The starting design is a 73-residue minibinder that rests its second and third helices, and the loop after them, against a DUF29 domain-containing protein from Cyanophyceae.

Target: MEDLAKNEKRRVRSLLEQIIRHLLLYQYWDLEKQRNTNHCAAEIISFRNQVNEDLSANLRNYLEKNFSIIYSNGLDYVKAKTDLTDLPELCPYTLEQILDKNWLP

Starting binder: MSEEFERELEEFLRYLERRGAEGHAVYRQAYEALRAADRDPARIRRLLRQVATAMVDPEMRRRARRALRALEQ

Folding the sequences together gives this model.
Amino acid sequence: MEDLAKNEKRRVRSLLEQIIRHLLLYQYWDLEKQRNTNHCAAEIISFRNQVNEDLSANLRNYLEKNFSIIYSNGLDYVKAKTDLTDLPELCPYTLEQILDKNWLP
Amino acid sequence: MSEEFERELEEFLRYLERRGAEGHAVYRQAYEALRAADRDPARIRRLLRQVATAMVDPEMRRRARRALRALEQ
């Protein structure tokens, strides 16, 4: 029972990190802008479908409580992948926006 | 740092703390970052600029701009 709950937390955390990575790339990474935006939007749709399928009130609270570290991990990945220098230190998105299938920055 | 800036920053921190207590992590994140800056003017200025330009909540942006203006006077 508790092992299943820990696995679900790890899964939704990983999915949120993926959404954040692609939102940052979508919004800030201009290299080959058109191709990257379509790819990022498609990945965001896929990850949002997966996370919203499993999301409970407890898992949503878990994401809110761990919000800063989840964003920091996504930010670190984007910094390593790109030469971007002006990425926001604080997450500019609310959890509601990150999870909203109809929203893009 | 001026008395005006100290007042504006304190008012902003109270706003962030109140909104963060409602469970919204973006407010808590900004509150904790500004507290951790420990009155370092360069770090506070950078954080206020990011809030003023990048955050979605217009009230959060407005308050950050007020504090930023007071800091730069």

Helix 2 lies along target Glu64 and Phe67, while helix 3 meets the target loop from Pro88 to Pro92. All structures and outcomes here are computed predictions, judged at the interface, rather than measurements. Each variant is compared with its parent, the best design so far. Residues are the binder's unless marked as the target's.

## Variant 1

Q: Ala25 in helix 2 packs against target Glu64 and Phe67, and its backbone hydrogen-bonds to that glutamate. What does Ala25Leu do?

A: The variant ranks far lower, with no reliable placement on the target. Leucine probably needs more room than this spot offers.

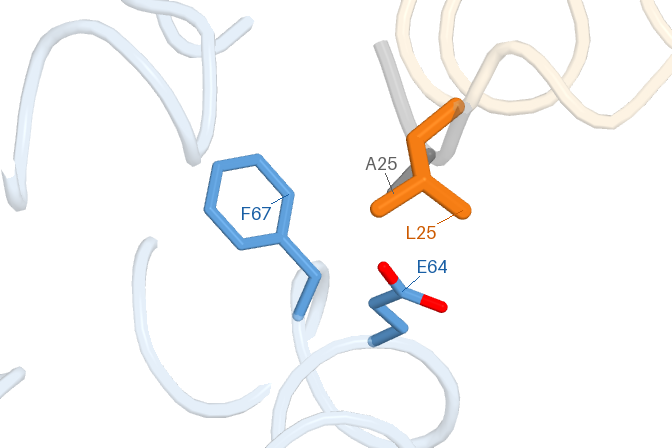
Ala25Leu beside target Glu64 and Phe67, with the old side chain gray, the new one orange and target residues blue. Here and below, any dashes link polar atoms that lie close in one sampled model; the description keeps to bonds found in a majority of the models.

## Variant 2

Q: Gln29 in helix 2 lies on target Leu90 and Cys91, hydrogen-bonding to the latter's backbone. Loop residue Ala54 grazes target Pro92. How do Gln29Leu and Ala54Ser fare?

A: They are inferior by the score, and the pose becomes uncertain. Leucine cannot make glutamine's side-chain hydrogen bond, which may contribute.

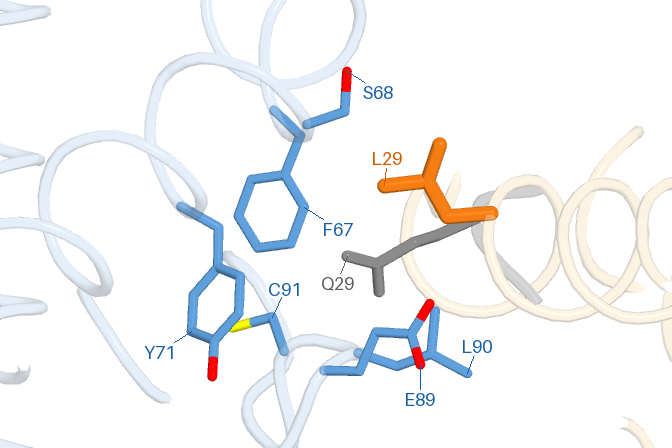
Gln29Leu near target Phe67, Leu90 and Cys91.

## Variant 3

Q: Leu47 in helix 3 packs against target Glu89 and Leu90, and loop residue Val56 skims target Pro92 and Gln97. What follows from Leu47Phe with Val56Ile?

A: The modelled interaction gets much weaker, and no dependable pose emerges. Both side chains grow, so either could cause crowding.

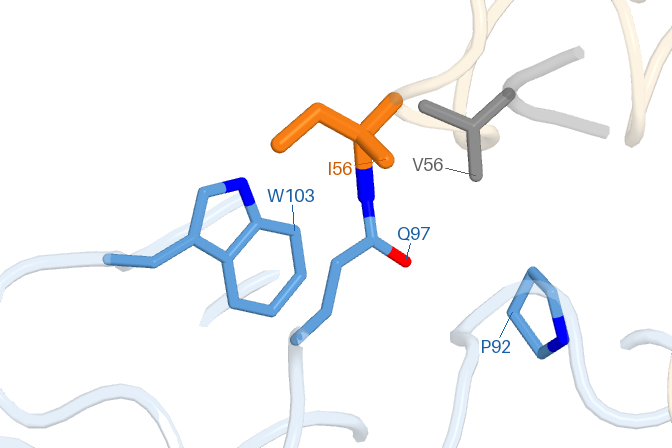
Val56Ile near target Pro92, Gln97 and Trp103.

## Variant 4

Q: Gln29 and Leu47 both touch target Leu90. What happens with Gln29Glu and Leu47Met?

A: This pair ranks lower and leaves the placement in doubt. Glutamate cannot donate a hydrogen bond to a backbone carbonyl and might repel target Glu89, though methionine could share the blame.

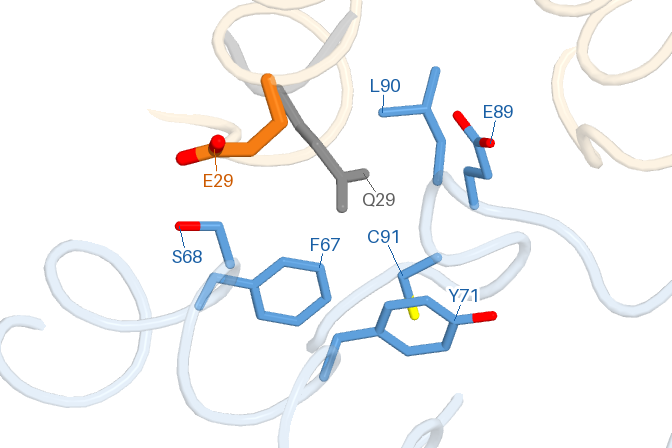
Gln29Glu near target Glu89, Leu90 and Cys91.

## Variant 5

Q: Ala25Gly removes the methyl group that touches target Glu64 and Phe67. How does the design respond?

A: The modelled interaction gets stronger, and this variant becomes the parent. Gly25 loses the packing but keeps the backbone hydrogen bond, while Met55 gains contact with target Cys91. Having no side chain may let the helix settle more comfortably.

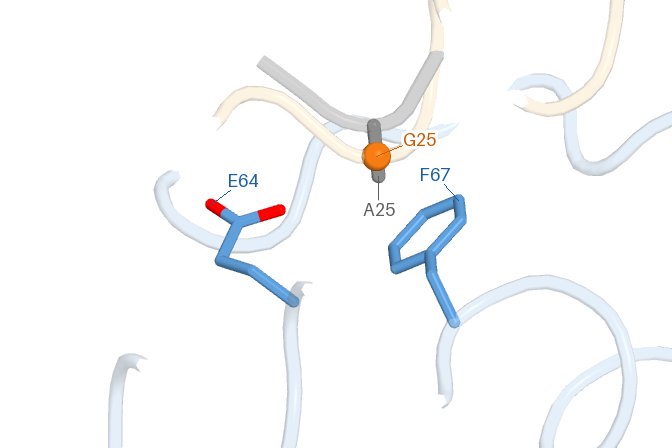
Ala25Gly beside target Glu64 and Phe67.

## Variant 6

Q: Ala42 in helix 3 has no lasting target contact, while loop residue Met55 covers target Leu90, Cys91 and Pro92. Where do Ala42Glu and Met55His rank?

A: They rank higher, and both carry forward. Glu42 makes no steady contact, and His55 packs only on target Pro92. Val56 gains a backbone-to-backbone hydrogen bond with that proline, and Arg28 bonds to the backbone of target Lys65. These gains may outweigh lost contacts at Gln29 and Gln50, although neither replacement is tested alone.

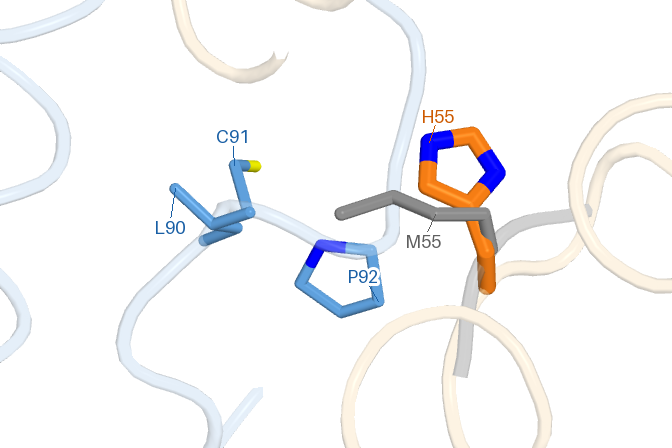
Met55His beside target Leu90, Cys91 and Pro92.

## Variant 7

Q: Gly23, in the loop before helix 2, only brushes target Glu64. What is the effect of Gly23Ala?

A: By the score it is far inferior. Alanine brushes the same residue, so contacts do not explain the drop. The turn may need a backbone shape that favors glycine.

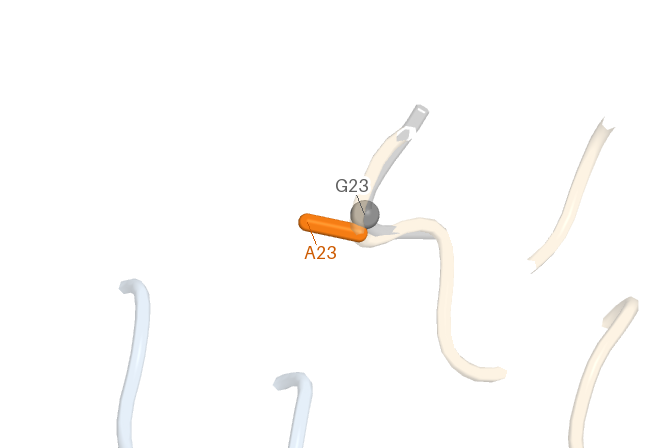
Gly23Ala, with no target residue close enough to be drawn.

## Variant 8

Q: Gly25 hydrogen-bonds to target Glu64, and His55 rests on target Pro92. What comes of Gly25Ala with His55Gly?

A: The modelled interaction gets weaker. Ala25 recovers its earlier packing, but Gly55 holds no steady contact, and the bonds recently gained by Arg28 and Val56 disappear. The methyl's return and a looser loop could both contribute.

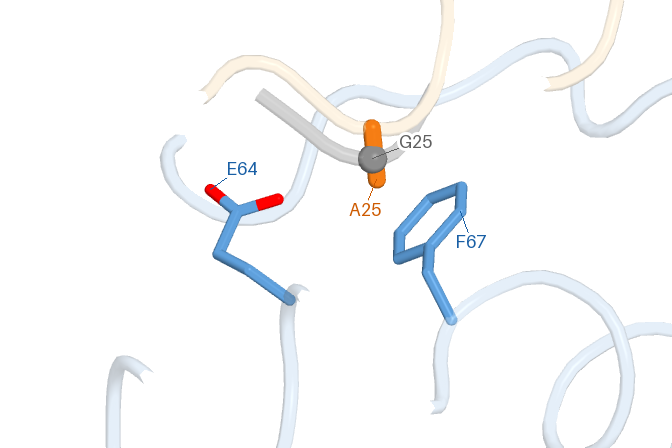
Gly25Ala beside target Glu64 and Phe67.

## Variant 9

Q: Ala30 in helix 2 lightly touches target Leu90, and His55 lies on target Pro92. How do Ala30Val and His55Phe compare with the parent?

A: The variant is inferior by the score. Val30 packs on target Leu90, and Phe55 spreads across target Leu90, Cys91 and Pro92, but Val56 loses its backbone bond. Added hydrophobic contact apparently does not compensate.

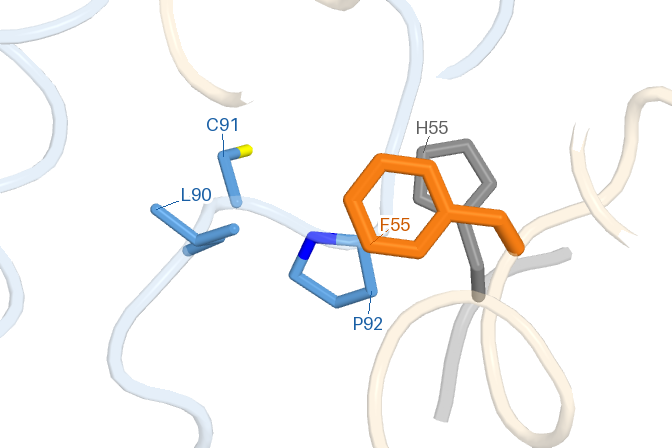
His55Phe beside target Leu90, Cys91 and Pro92.

## Variant 10

Q: Val26 in helix 2 sits against target Phe67 and Thr94, and Leu47 against target Leu90. What do Val26Trp and Leu47His do?

A: The design ranks far lower and has no trustworthy pose. Tryptophan may overfill valine's space, and histidine is a more polar partner for the target's leucine.

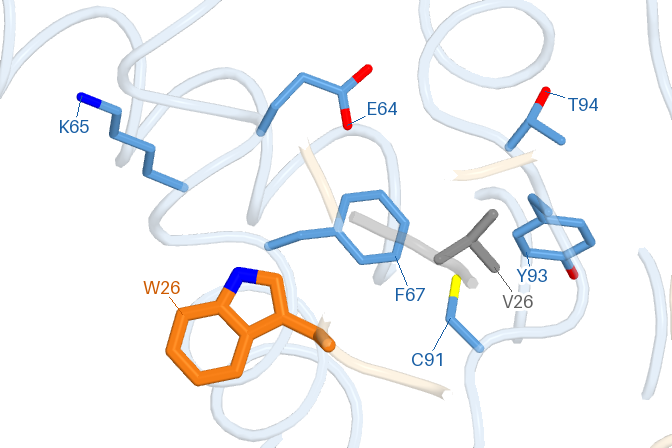
Val26Trp laid onto the parent's pose, near target Phe67, Cys91 and Thr94.

## Variant 11

Q: In helix 3, Arg43 forms a salt bridge with target Glu89, and Leu47 packs on target Leu90. What results from Arg43Glu with Leu47Gln?

A: A much weaker modelled interaction results, without a convincing placement. Charge repulsion and lost hydrophobic packing are both plausible causes.

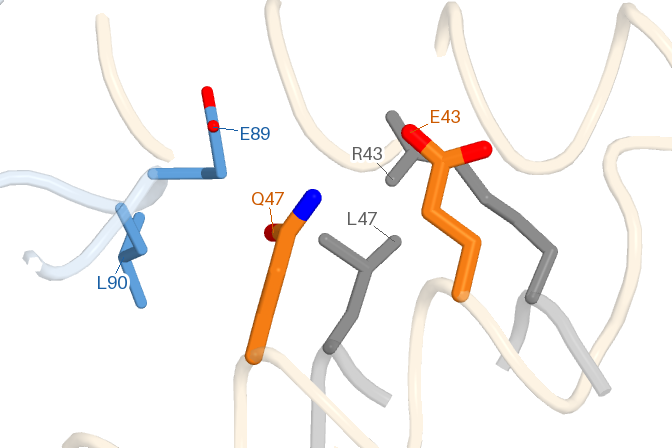
Arg43Glu and Leu47Gln near target Glu89 and Leu90.

## Variant 12

Q: Ala54 grazes target Tyr28, Pro88 and Pro92, while His55 packs on the last of these. How does the loop take Ala54Tyr and His55Val?

A: The score marks this variant as far inferior. Tyr54 packs on target Pro88, but Val55 only skims target Cys91 and Pro92. Val56 again loses its backbone bond, suggesting a displaced loop.

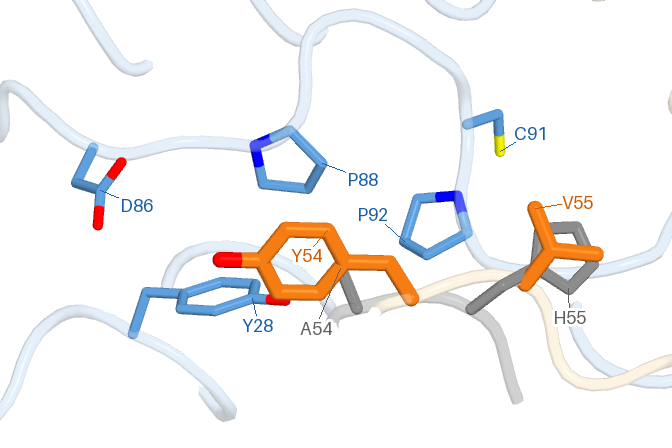
Ala54Tyr and His55Val near target Pro88, Cys91 and Pro92.

## Variant 13

Q: Loop residue His24 has slight contact with target Glu64, to which Gly25 hydrogen-bonds. What about His24Tyr with Gly25Trp?

A: The ranking falls far lower, and the prediction finds no secure pose. Tryptophan is the likelier cause, since leucine alone seemed too large at position 25.

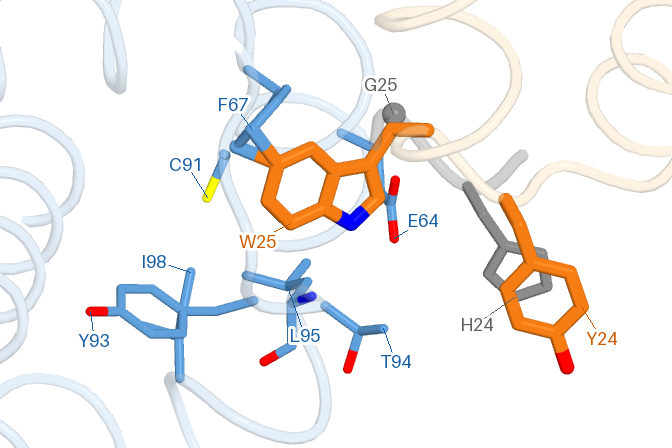
His24Tyr and Gly25Trp near target Glu64, Phe67 and Thr94.

## Variant 14

Q: Gly25 bonds to target Glu64, and Leu47 meets target Leu90. Where do Gly25Tyr and Leu47Ile leave the design?

A: It is far inferior by the score. Tyr25 packs on target Glu64, Phe67 and Leu95 and bonds to the Leu95 backbone, while Ile47 touches target Glu89 and Leu90. However, the binder shifts, and Val26 leaves target Phe67 and Thr94. The ring probably pushes helix 2 out of place.

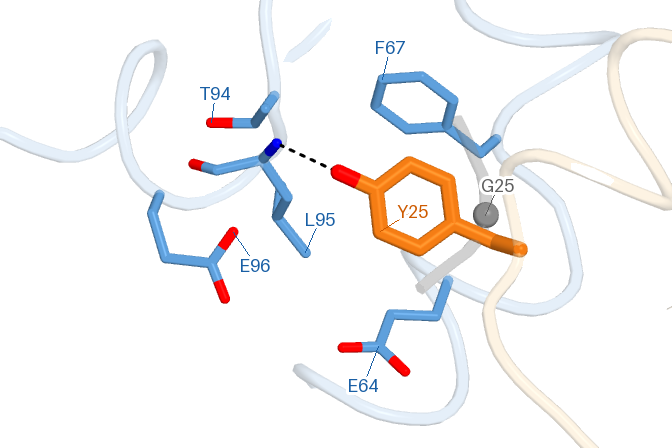
Gly25Tyr near target Glu64, Phe67 and Leu95.

## Variant 15

Q: Arg46 in helix 3 makes a salt bridge with target Glu89, and Gly25 has its bond to target Glu64. How do Gly25Asn and Arg46Phe perform?

A: The modelled interaction becomes much weaker. Asn25 gives up the Glu64 bond for contacts with target Phe67, Thr94 and Leu95, and Val26 loses target Phe67. Phe46 touches target Glu89 but cannot pair with its charge. Either loss could matter.

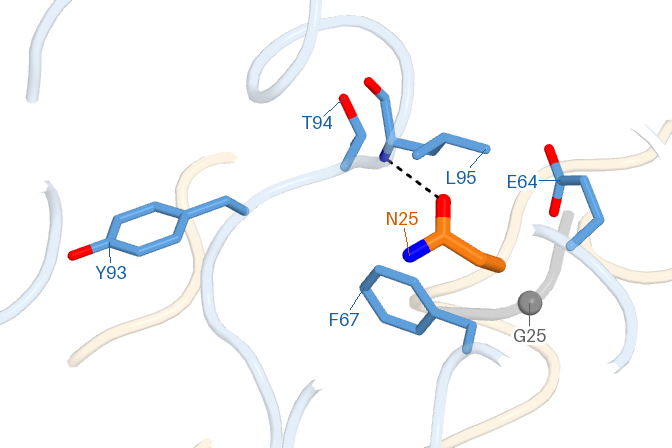
Gly25Asn near target Glu64, Phe67, Thr94 and Leu95.

## Variant 16

Q: In helix 3, Val51 just reaches target Leu90, and Thr53 has no lasting target contact. What do Val51Ala and Thr53Arg bring?

A: The variant is far superior by the score and becomes the parent. Neither position gains contact, so the effect looks indirect. Val26 now packs on target Cys91, Ala30 packs on target Leu90, and Gln29 bonds to the backbone of target Glu89. His55 stops packing on target Pro92, and Val56 on target Gln97. Alanine and arginine both favor helices more than the residues they replace, which may help reseat the binder.

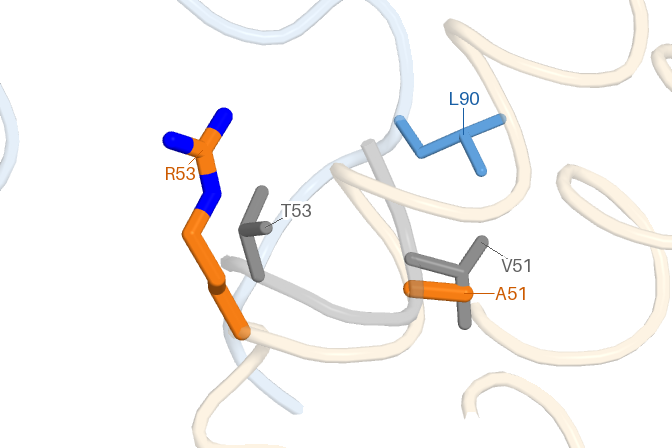
Val51Ala and Thr53Arg, with target Leu90.

## Variant 17

Q: His55 now packs on target Tyr93, Trp103 and Pro105, and its backbone bonds to target Pro92 and Gln97. Gly25 still bonds to target Glu64. What happens with Gly25Ala and His55Tyr?

A: The pair ranks far lower. Ala25 packs as it did earlier, but Tyr55 merely grazes target Leu90, Cys91 and Pro92. Val56 loses its backbone bond, and the new Gln29 and Ala30 contacts vanish. Both replacements may disturb the parent's fit.

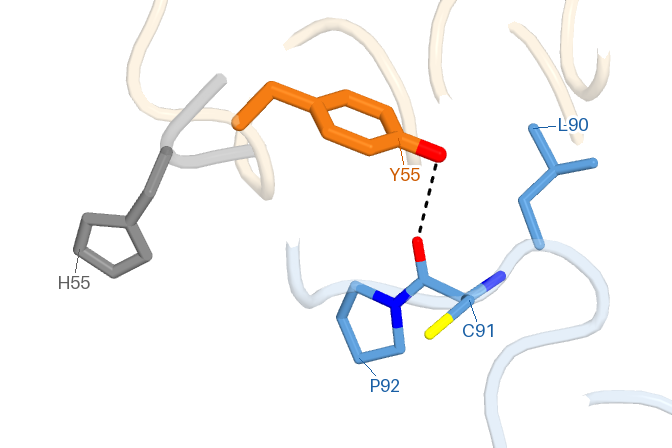
His55Tyr near target Leu90, Cys91 and Pro92, with the parent laid onto the new pose.

## What the target wants

Variant 16 is the best overall, ranking far higher than the start with a confidently predicted interface. It carries Ala25Gly, Ala42Glu, Val51Ala, Thr53Arg and Met55His.

Final binder: MSEEFERELEEFLRYLERRGAEGHGVYRQAYEALRAADRDPERIRRLLRQAARAHVDPEMRRRARRALRALEQ

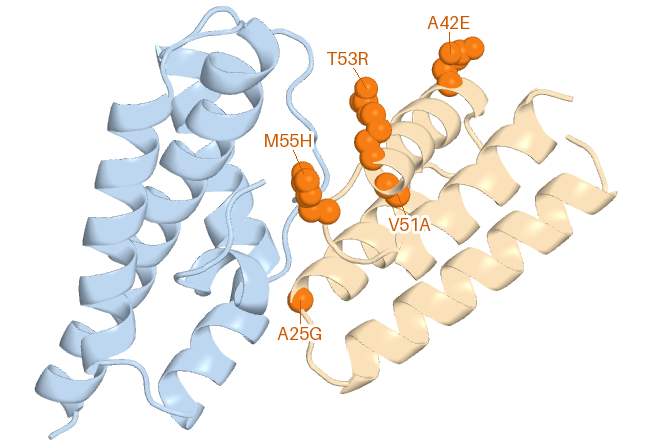
The final complex, with the target pale blue, the binder pale orange and side chains that differ from the start as orange spheres.

The predictions favor a close approach to target Glu64 and Phe67, with glycine at binder positions 23 and 25 and a compact hydrophobic Val26. Arg28, Gln29 and Gln50 supply hydrogen bonds to the target's backbone. Target Glu89 suits a positive partner such as Arg43, and target Leu90 suits the nonpolar Ala30 and Leu47.

In the loop, the predictions favor His55 against target Tyr93, Trp103 and Pro105, with both His55 and Val56 bonding backbone to backbone with target Pro92. Ala51 and Arg53 appear to help indirectly, as a pair.

The predictions argue against bulk at position 25, acidic groups facing target Glu89, and loop replacements that cost Val56 its bond. Only the preferences at positions 23 and 25 rest on single replacements, so the others are less certain.